# Shaping a helical minibinder for a MIP18 family-like protein

The target is a MIP18 family-like domain-containing protein, or possibly one domain of it.

Target sequence: MSVLDWFNKDPTKESESLSQESTVEAVQDELEELVVAALKTVYDPEIPVNIYDLGLIYGLEIDYSIGHVNVAMTLTAPGCPVAQTFPGEVEKRIMEAPGVNSAKVELVWEPPWTRDRMSESAMLTLGML

The starting design is a 63-residue minibinder with three helices: SNEERLKKLLKRVGETYRILTEEKGMSAKEAVRAILRAVAESPEDRKFYNAVKRAILEKAANQ

Predicted starting complex, target first:
Amino acid sequence: MSVLDWFNKDPTKESESLSQESTVEAVQDELEELVVAALKTVYDPEIPVNIYDLGLIYGLEIDYSIGHVNVAMTLTAPGCPVAQTFPGEVEKRIMEAPGVNSAKVELVWEPPWTRDRMSESAMLTLGML
Amino acid sequence: SNEERLKKLLKRVGETYRILTEEKGMSAKEAVRAILRAVAESPEDRKFYNAVKRAILEKAANQ
């Protein structure tokens, strides 16, 4: 069956037709996964773990209608010298994901980061399990 | 041209969706996600990601 048949078919004849609700959910889920994948490419300058698995991402919200990504994140220490430039680096990496039109990364300091926020995979990587 | 390359890509998307759902037993949701991921990961096709997304959403909205 060709793509022309798929796009040109009468919807009442296609047993594998797309439902609007589940299709919207699938598209949204995939964009979120692409954003998370982008975050996993950014590493903490001191701990050899990406910022997502390190637990530095406190909030991730996507406005799917405009492709805008809002991130609230922290750093492992409040006096970190990269605090001035790191949000911009994260924004750039998020915007490299397809489907993202804009991104805003905000640093937050409450609650302070602790080791308990790391994912299981991050703990394994660091030999903590 | 980009129009011709998009047309070919949409043809492949439709055939891939059919194979994934009818031959591989994937749900529609799983197949859509797999297709979008493959487009995003292809250096040749990733510039068409939003166009593929739009085509899929439009098809579903007309159901």

The site centres on a helical stretch of the target that mixes nonpolar residues (V24, A26, V27, L34) with acidic ones (E25, D29, E30, E33), beside a loop carrying P98 and G99. All structures and binding changes here are computed predictions, and none has been checked by measurement.

Every replacement is in the binder. Each mutant is built from, and compared with, the baseline: the best design so far.

## Helix 1 and the end of helix 2

The first mutant has E to Q at position 15, where the glutamate has no lasting target contact. Does it improve predicted binding?

Result: No, it is neither better nor worse, and the baseline stays. Glutamine finds no steady partner either, so the charge here probably matters little.

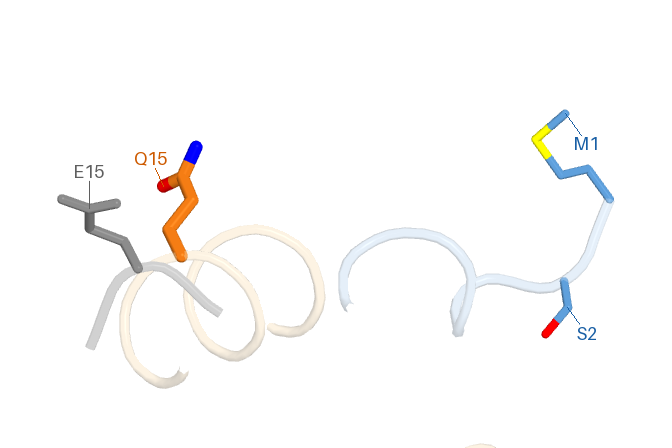
E to Q at position 15, with the old side chain gray, the new one orange, and target M1 and S2 blue. Dashes in these pictures mark polar contacts in a single prediction; the discussion ignores those that don't recur across predictions.

Next comes K to E at position 11, where the lysine has no steady hold on the target. Is this mutant predicted to bind worse than the baseline?

Result: No, they are comparable, and the replacement is not kept. Glutamate is equally unengaged, which may explain why reversing the charge does so little.

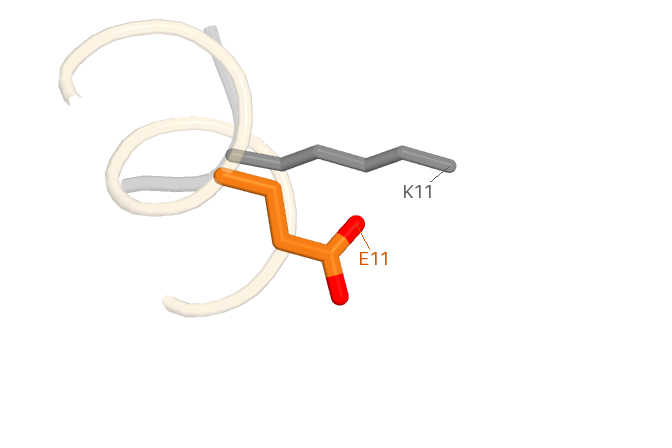
K to E at position 11, with the old binder laid onto the new pose and no target residue close enough to draw.

This mutant pairs R to K at position 18 with A to P at position 40. The arginine has no lasting contact, while the alanine rests against target L34 and P98. Is the pair deleterious to predicted binding?

Result: Yes, and it is dropped. No reliable bound arrangement emerges. Proline lacks the backbone NH used in helical hydrogen bonds and may distort helix 2, although this mutant cannot separate the two replacements.

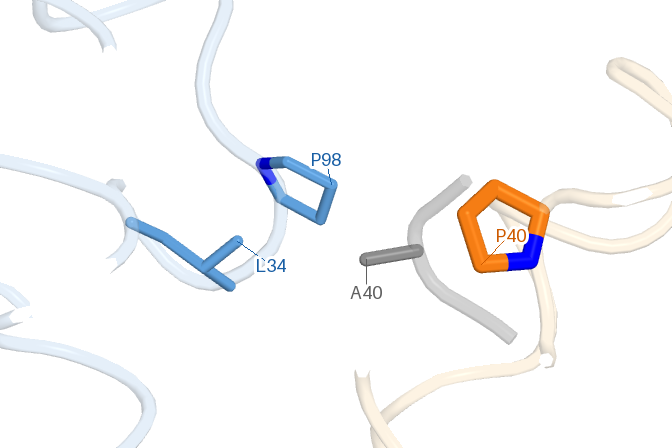
A to P at position 40, laid onto the baseline pose beside target L34 and P98.

T to H at position 21 replaces a threonine lying against target E16. Is predicted binding stronger or weaker?

Result: Neither; it is about equal, so threonine stays. Histidine only grazes target K13. Binder I56 gains contact with target F7, while binder Y17 loses its hydrogen bond to the target E16 backbone and binder K59 leaves target L18. These changes may offset one another.

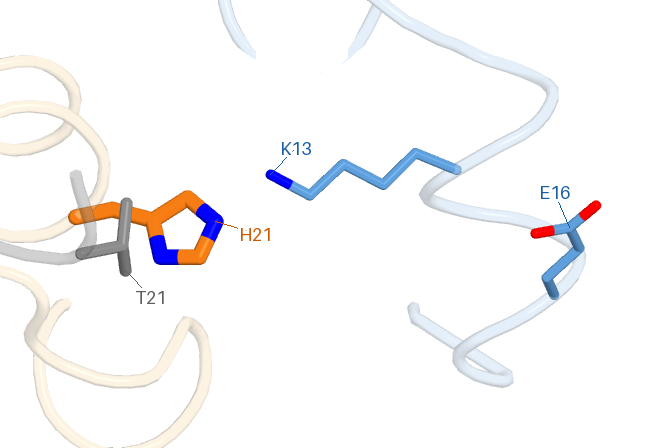
T to H at position 21, with target K13 and E16.

Another mutant combines L to V at position 10, K to E at position 11 and R to K at position 18. The leucine brushes target V3, and the others have no steady partners. Is the prediction better, worse or a tie?

Result: A tie, leaving the baseline unchanged. Valine meets target W6, the new lysine skims target K13, and glutamate stays free. The hydrogen bond from binder Y17 is lost, as is the contact between binder L57 and target T23. Tolerance of lysine at position 18 suggests that proline caused the earlier setback.

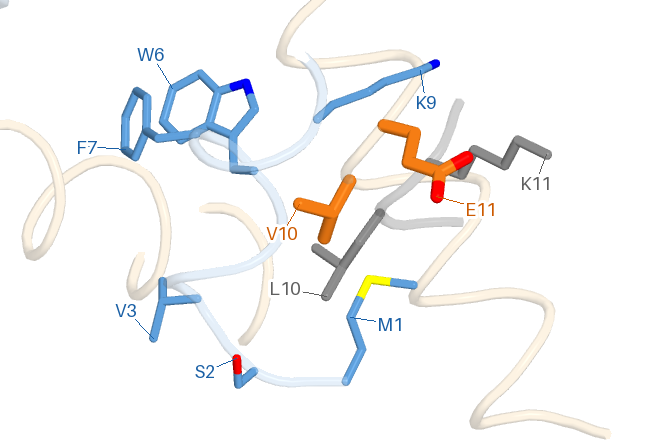
L to V at position 10 and K to E at position 11, with target residues including V3, W6 and F7.

## Helices 2 and 3 around target V27

L to E at position 36 replaces a leucine nestled against target V27 and E30. Does the mutant gain or lose predicted affinity?

Result: It loses affinity in the prediction and is discarded. With no dependable pose, the reason is an inference: glutamate would bring a negative charge against a nonpolar valine and next to another acid.

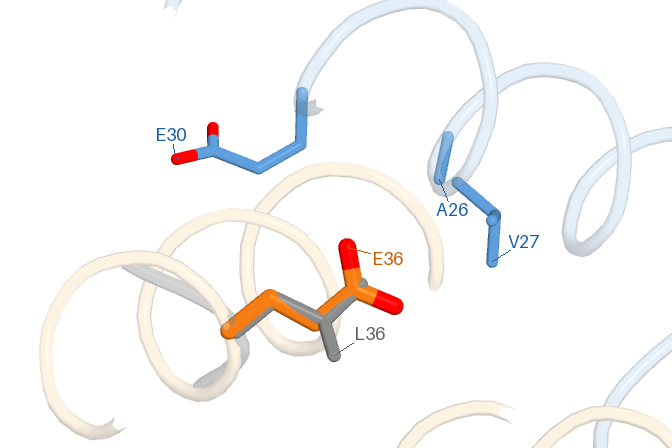
L to E at position 36, laid onto the baseline pose with target A26, V27 and E30.

E to I at position 15 comes with L to R at position 57. The glutamate has no steady partner, while the leucine covers target T23, V24 and V27. Is this an improvement in predicted binding?

Result: No, a regression, and neither is kept. The binder cannot be placed with confidence. Arginine plausibly suits this largely nonpolar patch poorly, though the isoleucine may also contribute.

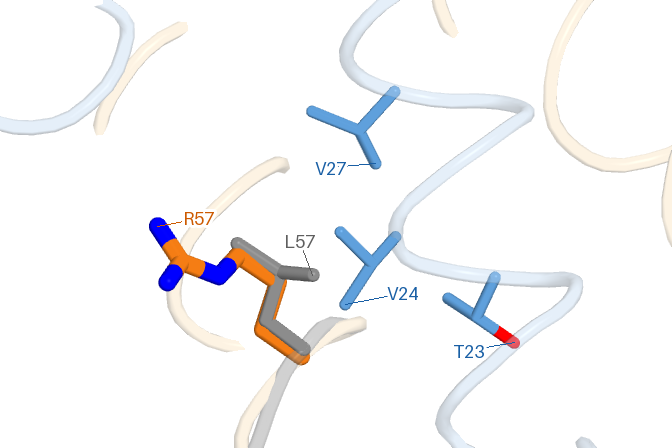
L to R at position 57, laid onto the baseline pose with target T23, V24 and V27.

K to V at position 53 replaces a lysine that leans on target V27. Is the mutant expected to bind worse than the baseline?

Result: No, it is predicted to bind better and becomes the baseline. Valine keeps the contact with target V27. Binder N50 now touches target G99 and hydrogen-bonds to target N101, while binder L57 trades target T23 for Y64. A compact, uncharged side chain probably lets helix 3 settle more snugly.

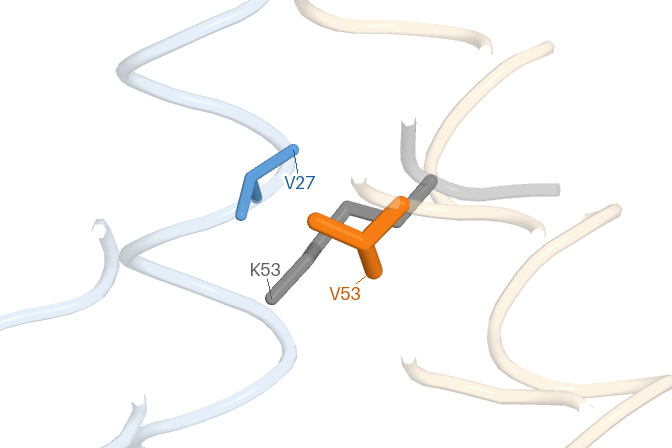
K to V at position 53, with target V27.

## The edges of the site

A to Q at position 28 replaces an alanine that touches target E16 and hydrogen-bonds to it through the binder backbone. Is this deleterious to computed binding?

Result: No, it is advantageous and is carried forward. Glutamine hydrogen-bonds to the backbones and side chains of target S17 and S19 and lies against target L18. Binder R18 also reaches target E16, and binder A60 reaches target Q20. The longer side chain likely helps by offering an amide to polar groups that alanine cannot engage.

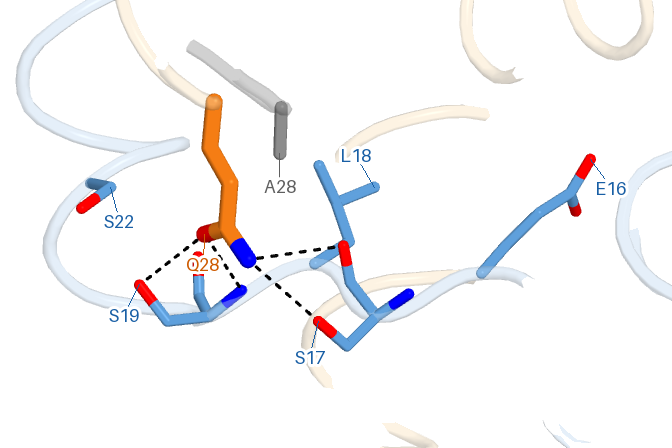
A to Q at position 28, with target E16, S17, L18, S19 and S22.

V to T at position 32 accompanies N to L at position 50. The valine sits on target A26, and the asparagine hydrogen-bonds to target N101. Which word fits the predicted binding: stronger or weaker?

Result: Stronger, and both join the baseline. In a shifted pose, threonine contacts target T23 and A26, and leucine lies over target G67 and G99. Binder L57 regains target T23, while binder L10 releases target V3 and binder Y17 releases target S17 and L18. Glycines leave backbone exposed for a leucine to cover, which may help, but neither replacement can be credited alone.

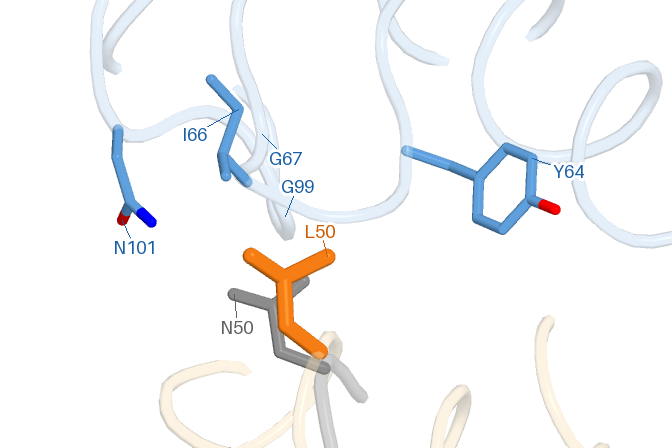
N to L at position 50, with target Y64, I66, G67, G99 and N101.

## The face opposite target E30 and L34

This mutant has R to L at position 33 and L to K at position 36. The arginine forms salt bridges with target D29, E30 and E33, and the leucine contacts target V27 and E30. Which tag fits the prediction: better, worse or tie?

Result: Worse, by a wide margin, so the baseline stands. No trustworthy pose is found. The pair probably sacrifices salt bridges while burying a charge against target V27. Both mutants with a charge at position 36 fare poorly, consistent with a need for a nonpolar residue.

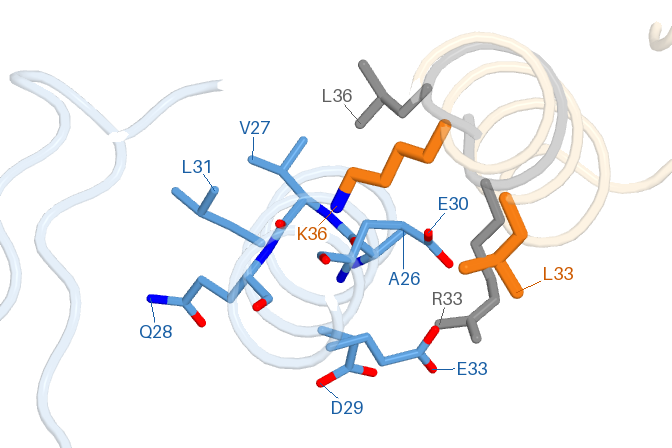
R to L at position 33 and L to K at position 36, laid onto the baseline pose with target residues including V27, D29, E30 and E33.

Now R to S at position 33, A to L at position 40 and Y to F at position 49 come together. The arginine pairs with the same target acids. The alanine and tyrosine both touch target L34 and P98, and the tyrosine also meets target G99. Is predicted affinity gained or lost?

Result: Much of the predicted affinity is lost, and the mutant is set aside. Its placement is uncertain. Missing salt bridges, crowding at position 40 and removal of the tyrosine hydroxyl are all possible causes.

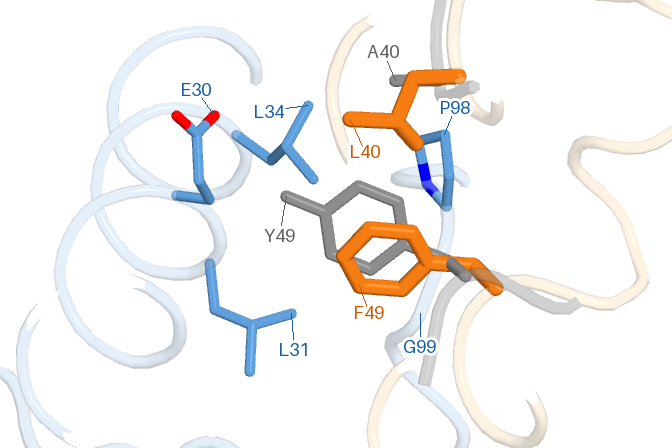
Y to F at position 49 and A to L at position 40, with target E30, L31, L34, P98 and G99.

## The surface of helix 1

The next mutant carries K to E at position 11, R to L at position 12 and K to M at position 24. None of the old residues steadily contacts the target. Does predicted binding improve?

Result: Yes, and all three enter the baseline. The contacts do not explain why: the new residues have no steady partners, binder T32 loses target T23, and binder R33 loses its salt bridge to target E33. An effect on the binder's own fold or charge is conceivable. The position 11 replacement was neutral alone in the starting design.

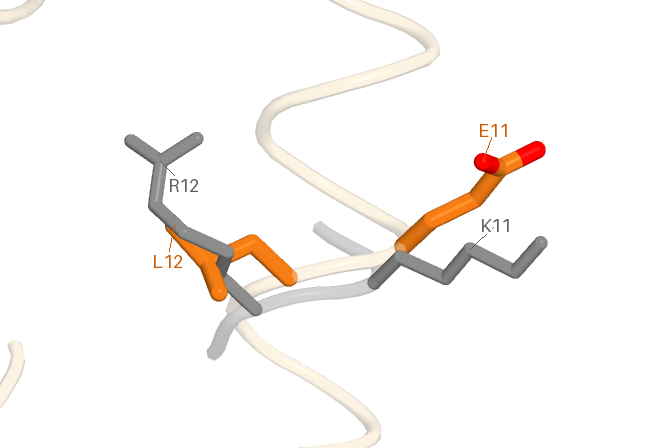
R to L at position 12 and K to E at position 11, with no target residue close enough to draw.

## The target loop and neighbouring acids

L to P at position 50 replaces a leucine resting on target G99. Is this mutant predicted to bind worse than the baseline?

Result: Yes, far worse, so leucine stays. Proline scarcely reaches target G99, and the pose moves. Binder R33 gains contact with target A26 and a salt bridge to target E33, but stops packing against target E30. Proline likely both uncovers the loop and strains helix 3.

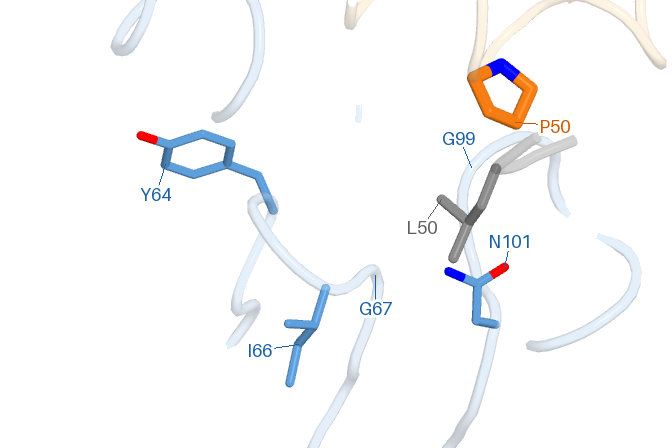
L to P at position 50, with target Y64, I66, G67, G99 and N101.

A to M at position 40 replaces the alanine against target L34 and P98. Is it deleterious to modelled binding?

Result: Yes, severely, and alanine is retained. Methionine touches the same residues, but binder R46 loses target P98. Binder Y17 gains a hydrogen bond to target T23, and binder R33 a salt bridge to target E33. The space probably suits only a small, helix-friendly residue, which also fits the mutants with proline or leucine here.

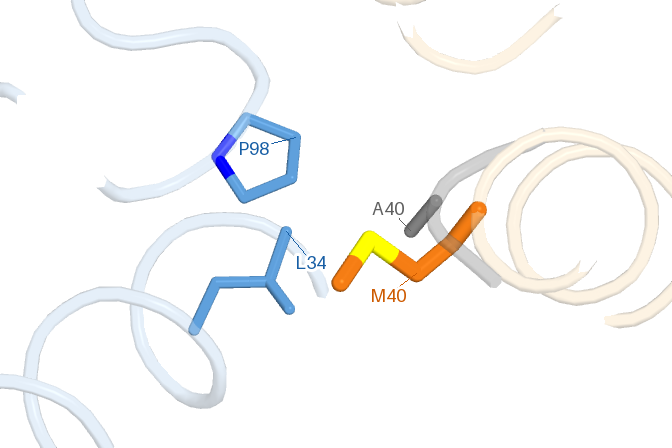
A to M at position 40, with target L34 and P98.

R to H at position 37 is paired with I to V at position 56. The arginine lies against target E30 and forms salt bridges with it and target E33, while the isoleucine grazes target T23. Is predicted binding stronger or weaker?

Result: Weaker, and neither is adopted. The pose shifts, with histidine only brushing target E30, valine still grazing target T23, and binder T32 regaining that threonine. Histidine is shorter than arginine and mostly uncharged, so the lost salt bridges are a likely cause, though its effect is not isolated.

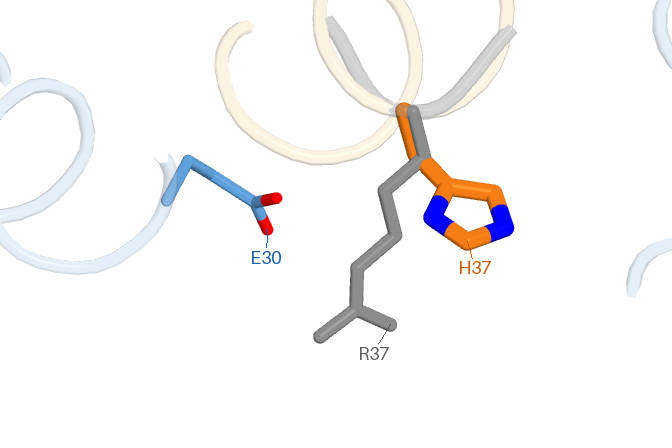
R to H at position 37 beside target E30, with the old binder laid onto the new pose.

## The whole interface

The best design overall is: SNEERLKKLLELVGETYRILTEEMGMSQKEATRAILRAVAESPEDRKFYLAVVRAILEKAANQ

It carries E11, L12, M24, Q28, T32, L50 and V53 as its replacements. It is predicted to bind far better than the starting design, with a confidently modelled interface.

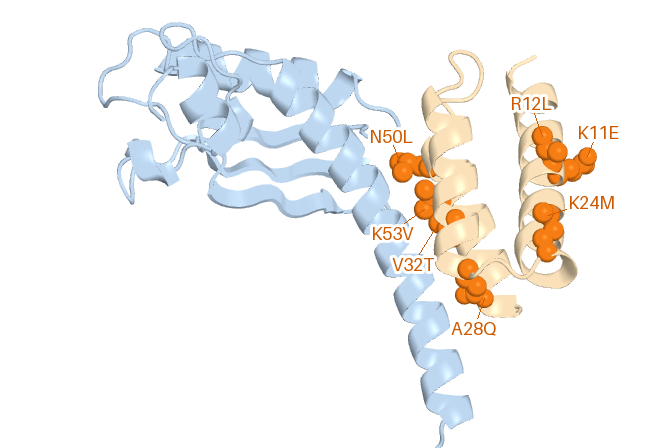
The final complex, with the target pale blue, the binder pale orange, and side chains that differ from the start as orange spheres.

The predictions favor a binder that grips this target through helices 2 and 3. Nonpolar side chains at binder positions 36, 53 and 57 surround target V27, with position 57 also reaching target V24 and Y64. Alongside them, long, positive side chains suit the acids: binder R33 pairs with target E30, and binder R37 with target E30 and E33.

Near target L34, P98 and G99, the predictions favor a small alanine at binder position 40, with aromatic Y49 and nonpolar L50 of the binder covering the loop. At the other edge, polar binder Q28 supplies a hydrogen bond, to target T23 in the final model, and compact binder T32 rests on target A26. Helix 1 makes no steady contact in that model and accepts varied side chains.

The predictions argue against charges in the patch around target V27, bulk at binder position 40, proline in either contacting helix and, less certainly because those mutants carry other replacements, removing the arginines that face the target's acids.